The starting design was a 122-residue nanobody (VHH) modelled against a SpoVG family protein from Eubacteriales, or possibly one domain of that protein. All structures and changes in binding described here were computed, and none was measured.

Target: MLLLVKNKNGELETRDMLDIDFNMKVEHIGKNQFVLRINKSLVYPDTFPTREAAQDQMLAIVDMRNQLEQEALGW

Starting nanobody: QVQLVESGGGLVQAGGSLRLSCAASGLRFSSLTMGWFRQAPGKEREFVAAISYSGSTDYADSVKGRFTISRDNSKNTQYLQMNSLKPEDTAVYYCAASVVFFAVGSEGYGYWGQGTQVTVSS

Here is the predicted structure of the unmutated complex.
């Protein structure tokens, strides 16, 4: 399953979700502007008006990643 | 457990309308992009429409102006209003969900429903 991400140059890329080294955090980048960092090199391409909205998106990504890992293990 | 359940499919004459629904459970629905795909016999599954968690919509060229996607986050449900139906719209229609903020191909959708049949007779 592919995730759409943004690289250091601001360019959109697709990555296999199981191939990403996730180290996520919410970053405050301006008034009512939050970004979800995927790792040192990648961010989620959308911005969010509140920290809570970015955190909700992070949890949705965690949920999907956990399901994909369970399927890959054959559970 | 996560489930996407489609309903509203059926048989309709050309020029008619149907409204598909997809109810989601076990998901953070308001954080998901919702989509519709379709597959006719002997053909590859194709993108139909998507609505992002922020409400932005995208449509395949073949359905633009005829189909309208919408969502109701309070009911964890998305909808596809299909107007001016044509025989070439005959397919199994699949509800899908993604953590991506806008529509991508099927490779970007991690949750799928079982499908609902739409048959458009001439």
């Amino acid at each position: 399953m592919l995730l759409l991400v943004k690289n250091k140059n601001g360019e959109l890329e697709t990555r296999d979700m199981l191939d990403i080294d996730f180290n996520m955090k919410v970053e405050h980048i301006g008034k009512n502007q939050f970004v979800l960092r995927i790792n040192k090199s990648l961010v989620y391409p959308d911005t969010f008006p509140t920290r809570e909205a970015a955190q909700d998106q992070m949890l949705a990504i965690v949920d999907m990643r956990n399901q994909l890992e369970q399927e890959a293990l054959g559970w | 457990q996560v489930q996407l359940v489609e309903s509203g499919g059926g048989l309709v004459q050309a020029g008619g309308s149907l409204r598909l629904s997809c109810a989601a459970s076990g998901l953070r629905f308001s954080s998901l992009t919702m989509g519709w795909f379709r597959q006719a016999p002997g053909k590859e599954r194709e993108f139909v429409a998507a609505i992002s968690y922020s409400g932005s919509t995208d449509y395949a060229d073949s359905v633009k102006g005829r189909f309208t996607i919408s969502r109701d986050n309070s009911k964890n449900t998305q909808y596809l209003q299909m107007n001016s139906l044509k025989p070439e719209d005959t397919a199994v229609y699949y509800c899908a969900a993604s953590v991506v903020f806008f529509a991508v191909g099927s490779e970007g959708y991690g949750y799928w429903g079982q499908g609902t049949q739409v048959t458009v007779s001439s």

Residues are numbered sequentially along each chain, without an antibody numbering scheme. The nanobody sat across a target helix, a neighbouring loop and the N-terminal strand. From CDR1, Arg28 lay against the helix at Leu59 and Ala60 and formed a salt bridge with Asp63, while Ser31 met the target's Gln57. From CDR2, Tyr53 reached the target loop around Tyr44 and Asp46.

CDR3 touched all three elements. Its Val99 and Tyr111 rested on the helix, Phe101 on the loop, and Val100, Phe102 and Glu107 on the strand's leucines. Each mutant below was compared with the parent sequence, meaning the best design up to that point.

## Mutant 1: S31Q

The S31Q substitution in CDR1 gave a large predicted loss in binding. Ser31 had packed against the target's Gln57 and hydrogen-bonded to it through its own backbone, whereas the mutant could not be placed reliably on the target. Glutamine has the same backbone to offer, so the likelier problem was fitting a longer side chain so close to the helix.

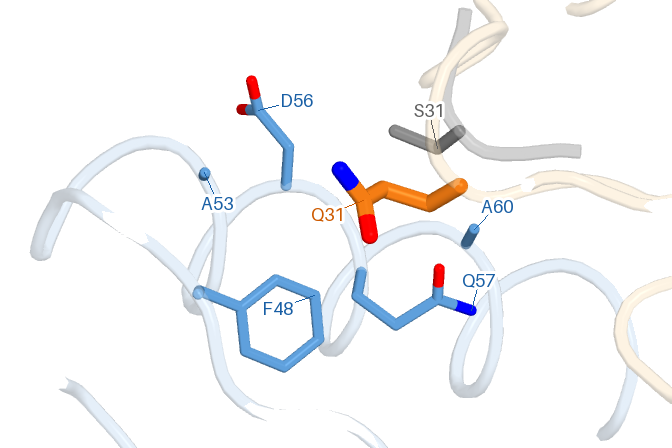
S31Q near the target's Asp56, Gln57 and Ala60, with the old side chain in gray, the new one in orange and target residues in blue. In every panel, a dashed line is a polar contact in that particular model; the discussion ignores those that don't recur across predictions.

## Mutant 2: R28K

With R28K, also in CDR1, the design ranked far worse. Arg28 had covered the target's Leu59 and Ala60 while pairing with Asp63, and no dependable binding mode emerged with lysine. Since the positive charge was preserved, the result suggested a need for arginine's reach or its flat guanidinium group, which can engage both oxygens of a carboxylate.

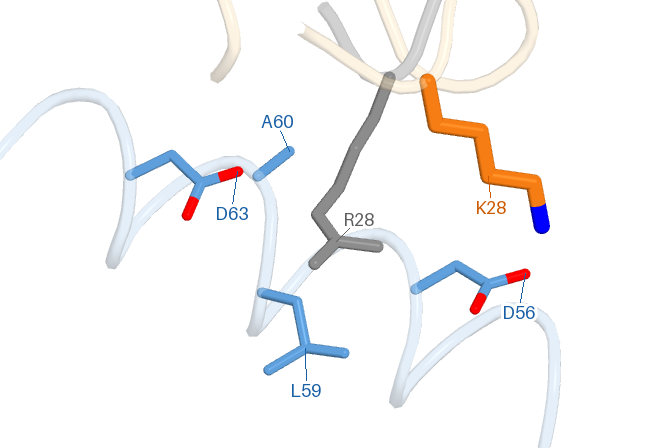
R28K laid onto the parent's pose, beside the target's Leu59, Ala60 and Asp63.

## Mutant 3: S31T

S31T was expected to be a much weaker binder. Threonine kept serine's hydroxyl and added only a methyl group, yet the arrangement against the target's Gln57 gave way to an uncertain pose. A branch at the beta carbon may have crowded the helix or disturbed the CDR1 backbone that made the hydrogen bond.

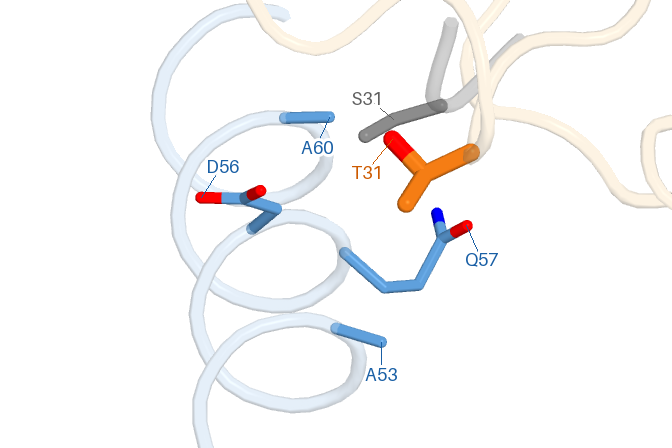
S31T beside the target's Asp56, Gln57 and Ala60.

## Mutant 4: E107T

In CDR3, E107T proved far inferior by the score. Glu107 had packed on the target's Leu2 and shared a main-chain hydrogen bond with it, and the threonine mutant found no well-defined position. There had been no salt bridge to lose. Possibly the shorter, branched side chain covered Leu2 less well or changed how the loop met the strand.

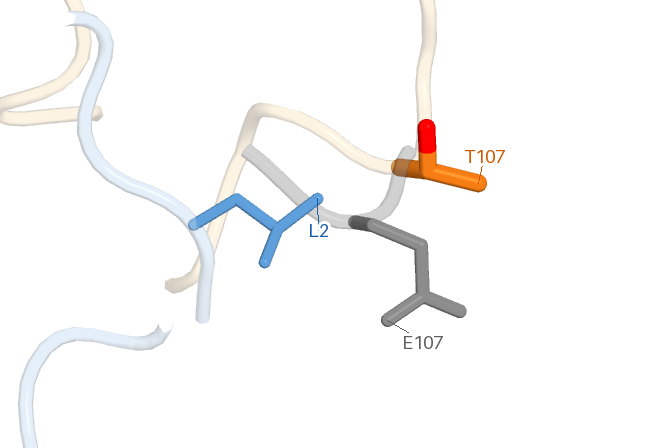
E107T next to the target's Leu2.

## Mutant 5: V99W

A large predicted loss in binding followed V99W in CDR3. Val99 had sat centrally, with its side chain against the target's Ala60, Ile61 and Met64 and its backbone hydrogen-bonded to Tyr44 and Gln57. With tryptophan, the model gave no trustworthy complex. The surface suited a hydrophobic residue, but an indole was probably too big to fit while those backbone bonds stayed in reach.

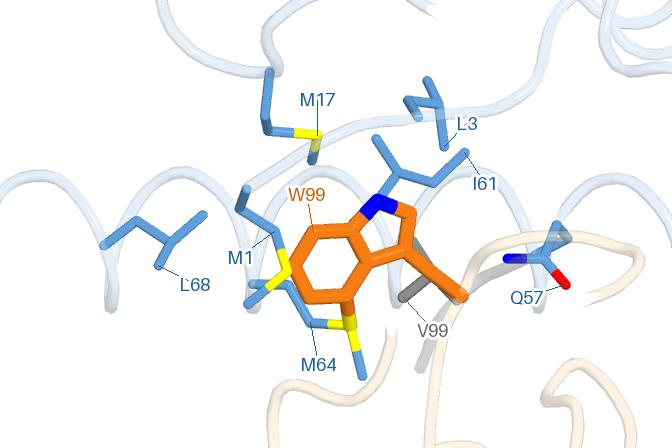
V99W among the target's Met1, Leu3, Met17, Gln57, Ile61 and Met64.

## Mutant 6: S31N

S31N ranked far below the parent sequence. As with glutamine and threonine, the close contact with the target's Gln57 was replaced by an unresolved placement. All three residues are polar and larger than serine, which pointed to size as the constraint at this CDR1 position.

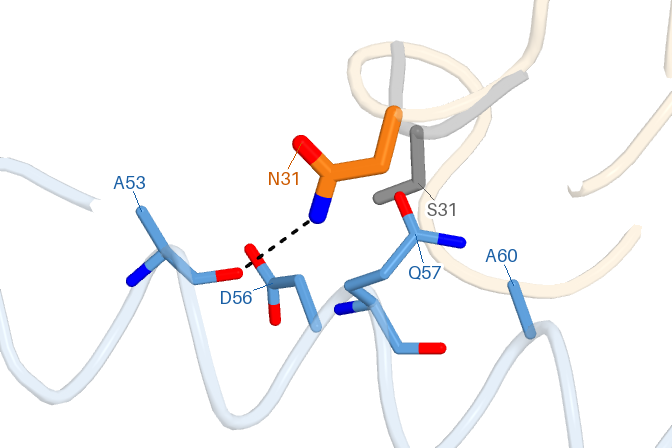
S31N near the target's Asp56, Gln57 and Ala60.

## Mutant 7: L32M

The L32M substitution in CDR1 gave a predicted gain in binding. Leu32 had made no consistent contact with the target, while methionine just reached Ala60 and Met64 on the helix. Its flexible, unbranched side chain may have settled more easily at the edge of this hydrophobic patch, although the contact was light. The mutant became the parent sequence.

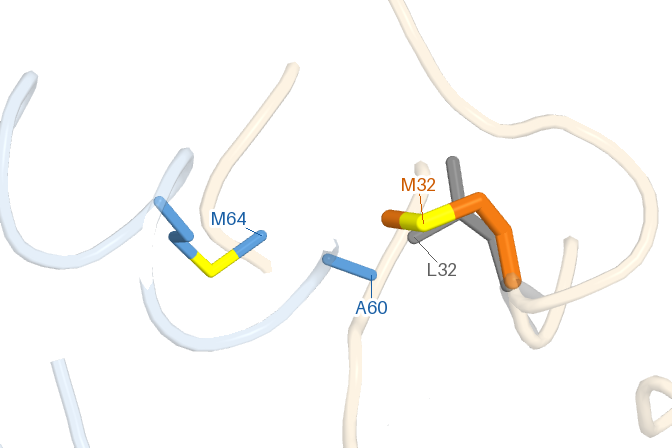
L32M facing the target's Ala60 and Met64.

## Mutant 8: R28A

R28A was expected to be a far weaker binder than the new parent. Alanine could neither form arginine's salt bridge with the target's Asp63 nor extend as far over Leu59 and Ala60, and the docking became uncertain. Together with the lysine result, this suggested that both the charge and the shape of arginine mattered.

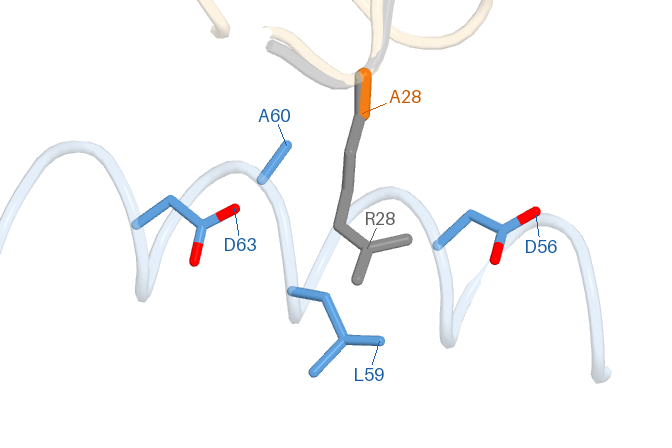
R28A superimposed on the parent's pose, with the target's Leu59, Ala60 and Asp63.

## Mutant 9: V104I

With V104I in CDR3, the design ranked better. Valine and isoleucine both only grazed the target's Leu2 and Thr14, so the contacts did not explain the improvement. An extra carbon beside a leucine was at least chemically compatible. Ile104 joined Met32 in the parent sequence.

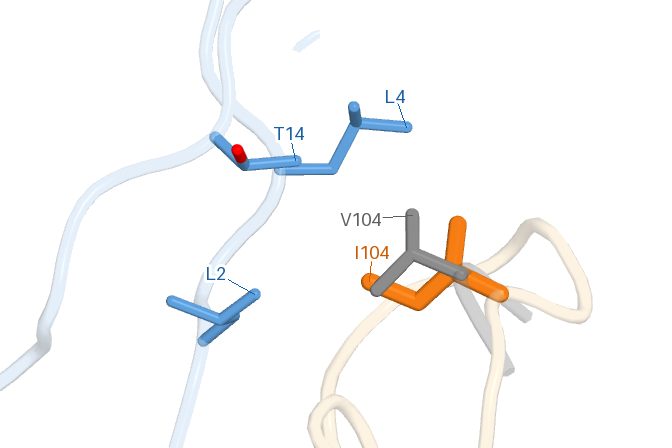
V104I near the target's Leu2, Leu4 and Thr14.

## Mutant 10: G108F

G108F in CDR3 produced a large predicted gain in binding. Gly108 had only brushed the target's Met1 and Leu2, whereas phenylalanine packed against Leu2 and Thr14. The ring presumably covered strand surface that glycine, lacking a side chain, had left exposed.

Elsewhere, the nanobody's Phe102 lost its packing on the target's Leu4, and its Tyr53 no longer packed on Asp46, though that hydrogen bond remained. The new contact apparently outweighed both losses, and Phe108 was carried forward with Met32 and Ile104.

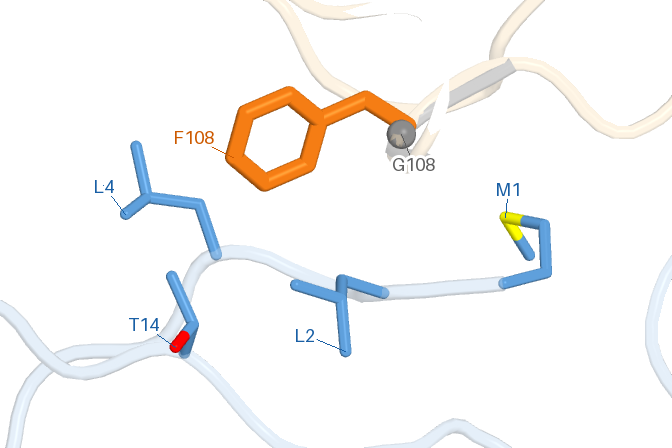
G108F with the target's Met1, Leu2, Leu4 and Thr14.

## Mutant 11: Y109T

At the next CDR3 position, Y109T was far inferior by the score. Tyr109 had made only glancing contact with the target's Met1, yet the threonine mutant had no reliable pose. So slight a contact hardly accounted for the result. The tyrosine may have helped to hold CDR3 in shape.

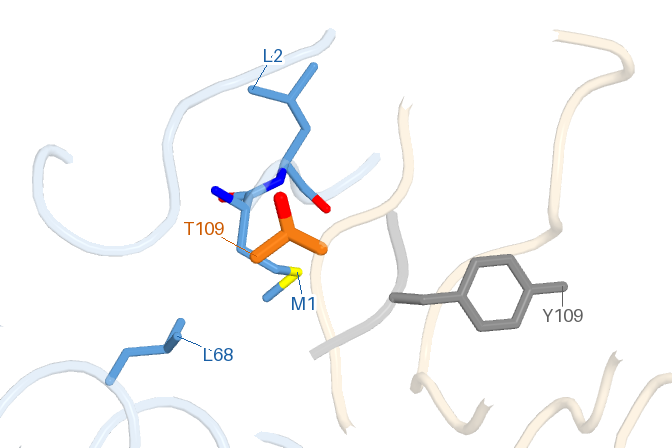
Y109T laid onto the parent's pose, near the target's Met1, Leu2 and Leu68.

## Mutant 12: M32R

The M32R substitution in CDR1 brought a large predicted loss in binding. Methionine had rested lightly on the target's Ala60 and Met64, and arginine left the complex poorly defined. Although the target's Asp63 was nearby, the immediate neighbours were nonpolar. Leucine and methionine had both supported a pose, so the position probably preferred an uncharged, hydrophobic side chain.

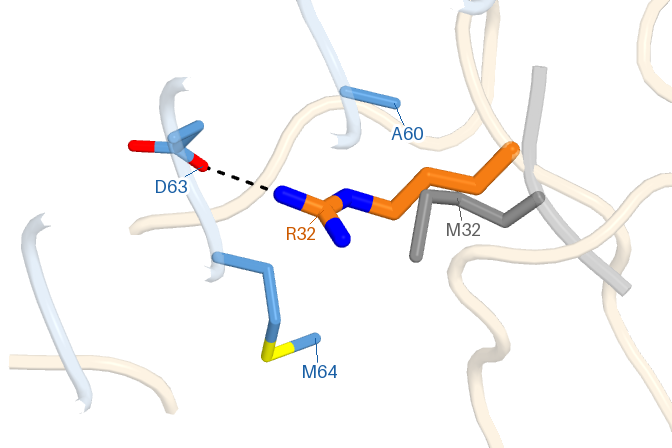
M32R beside the target's Ala60, Asp63 and Met64.

## Mutant 13: S98N

S98N in CDR3 ranked much worse. Serine and asparagine each made only marginal contact with the target's Met64, which left the drop unexplained by the interface. One possibility was that the larger amide disturbed the loop immediately before Val99 and its backbone hydrogen bonds.

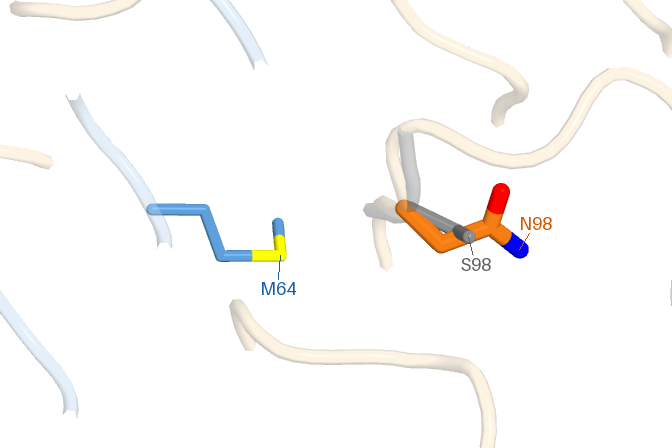
S98N next to the target's Met64.

## Mutant 14: Y53S

In CDR2, Y53S was expected to be a much weaker binder. Tyr53 had hydrogen-bonded to the target's Tyr44 and Asp46 and packed against Tyr44, Phe48 and Gln57. Serine kept no persistent contact. It retained a hydroxyl, but evidently lacked the ring needed to carry that group to the target loop and fill the space between loop and helix.

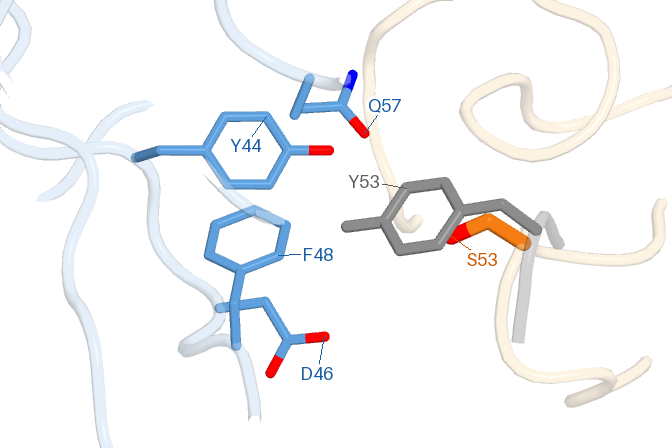
Y53S with the target's Tyr44, Asp46, Phe48 and Gln57.

## Mutant 15: G110E

By the score, G110E in CDR3 was far inferior to the parent sequence. Gly110 had lain just within reach of the target's Met1 and Met64. Glutamate packed on both and on Leu68 and hydrogen-bonded to Gln67, while the nanobody's Tyr53 regained its packing on Asp46.

However, the new carboxylate sat among hydrophobic residues and close to the target's Glu71. Repulsion and the cost of stripping water from a charge probably exceeded the value of the added contacts. The loop may also have depended on glycine's backbone freedom.

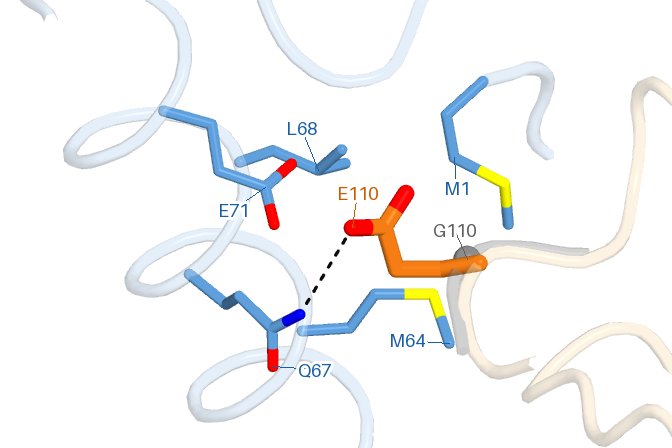
G110E among the target's Met1, Met64, Gln67, Leu68 and Glu71.

## Mutant 16: V99I

V99I in CDR3 gave a predicted loss in binding. Isoleucine preserved valine's backbone hydrogen bonds to the target's Tyr44 and Gln57 and its packing on Ala60, Ile61 and Met64, and it also reached Met1, Leu3 and Met17. Those extra contacts may have reflected crowding. A site already filled by valine would account for both this loss and the larger one with tryptophan.

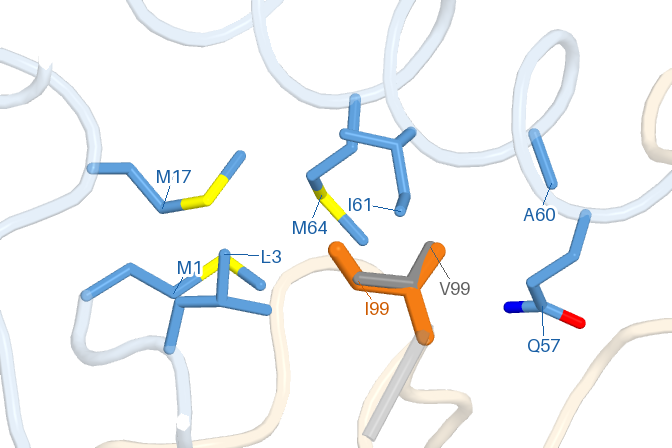
V99I surrounded by the target's Met1, Leu3, Met17, Gln57, Ala60, Ile61 and Met64.

## Mutant 17: R28G

The R28G substitution in CDR1 ranked far worse. Arginine's salt bridge to the target's Asp63 and its packing on Leu59 and Ala60 disappeared, and glycine made no lasting contact in their place. Like lysine and alanine, it seemed unable to replace arginine's combination of length, charge and hydrogen-bonding geometry.

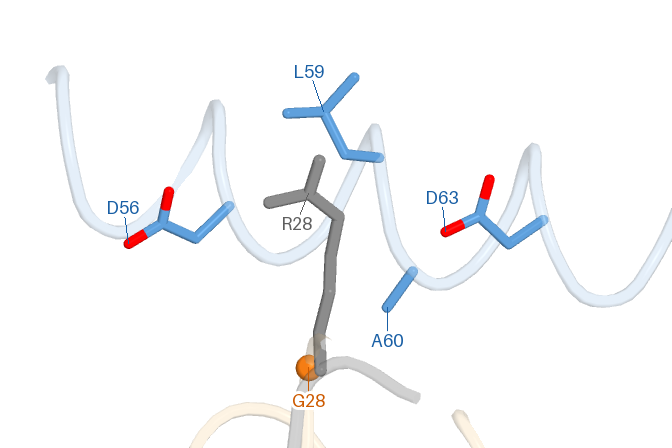
R28G near the target's Leu59, Ala60 and Asp63.

## The final design

The best design was mutant 10, which combined L32M, V104I and G108F. It ranked far better than the starting nanobody, and its interface was predicted with confidence.

Final nanobody: QVQLVESGGGLVQAGGSLRLSCAASGLRFSSMTMGWFRQAPGKEREFVAAISYSGSTDYADSVKGRFTISRDNSKNTQYLQMNSLKPEDTAVYYCAASVVFFAIGSEFYGYWGQGTQVTVSS

Most of the original contacts survived alongside the new packing of Phe108. In this model the nanobody's Phe101 also packed on the target's Tyr44, and its Tyr111 hydrogen-bonded to the backbone of Met64.

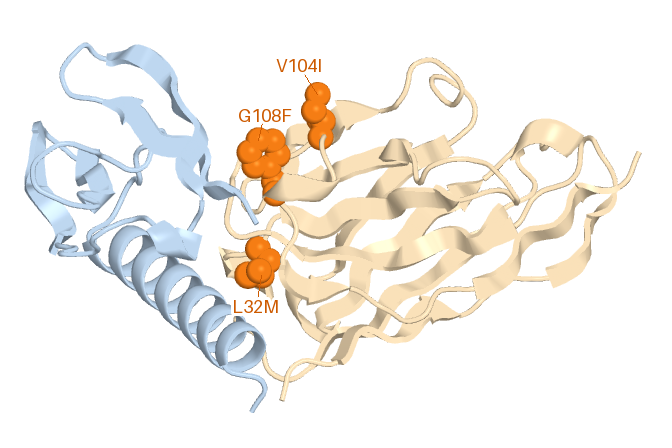
The final complex, with the target in pale blue, the nanobody in pale orange and the side chains that differ from the start as orange spheres.

## What the target wants from a binder

Along the target helix, the predictions favored arginine at nanobody position 28 to pair with Asp63, a small serine at 31 against Gln57, and valine at 99 against Ala60, Ile61 and Met64. Methionine suited position 32 at the edge of that patch. At the target loop, they favored tyrosine at 53, which supplied both aromatic packing and hydrogen bonds. The nanobody's Val100, Phe101 and Tyr111 also carried the interface, but were never varied.

The clearest room for predicted improvement lay on the target's strands around Leu2 and Thr14. There the models favored hydrophobic bulk, with phenylalanine at nanobody position 108 and isoleucine at 104, while keeping Glu107, whose main chain bonded to Leu2.

The predictions argued against enlarging nanobody residues 31, 98 or 99, shortening 28, 53, 107 or 109, and introducing arginine at 32 or glutamate at 110, the latter close to the target's Glu71. Additional contacts were favored where there appeared to be space for them and the side chain matched the surface it covered.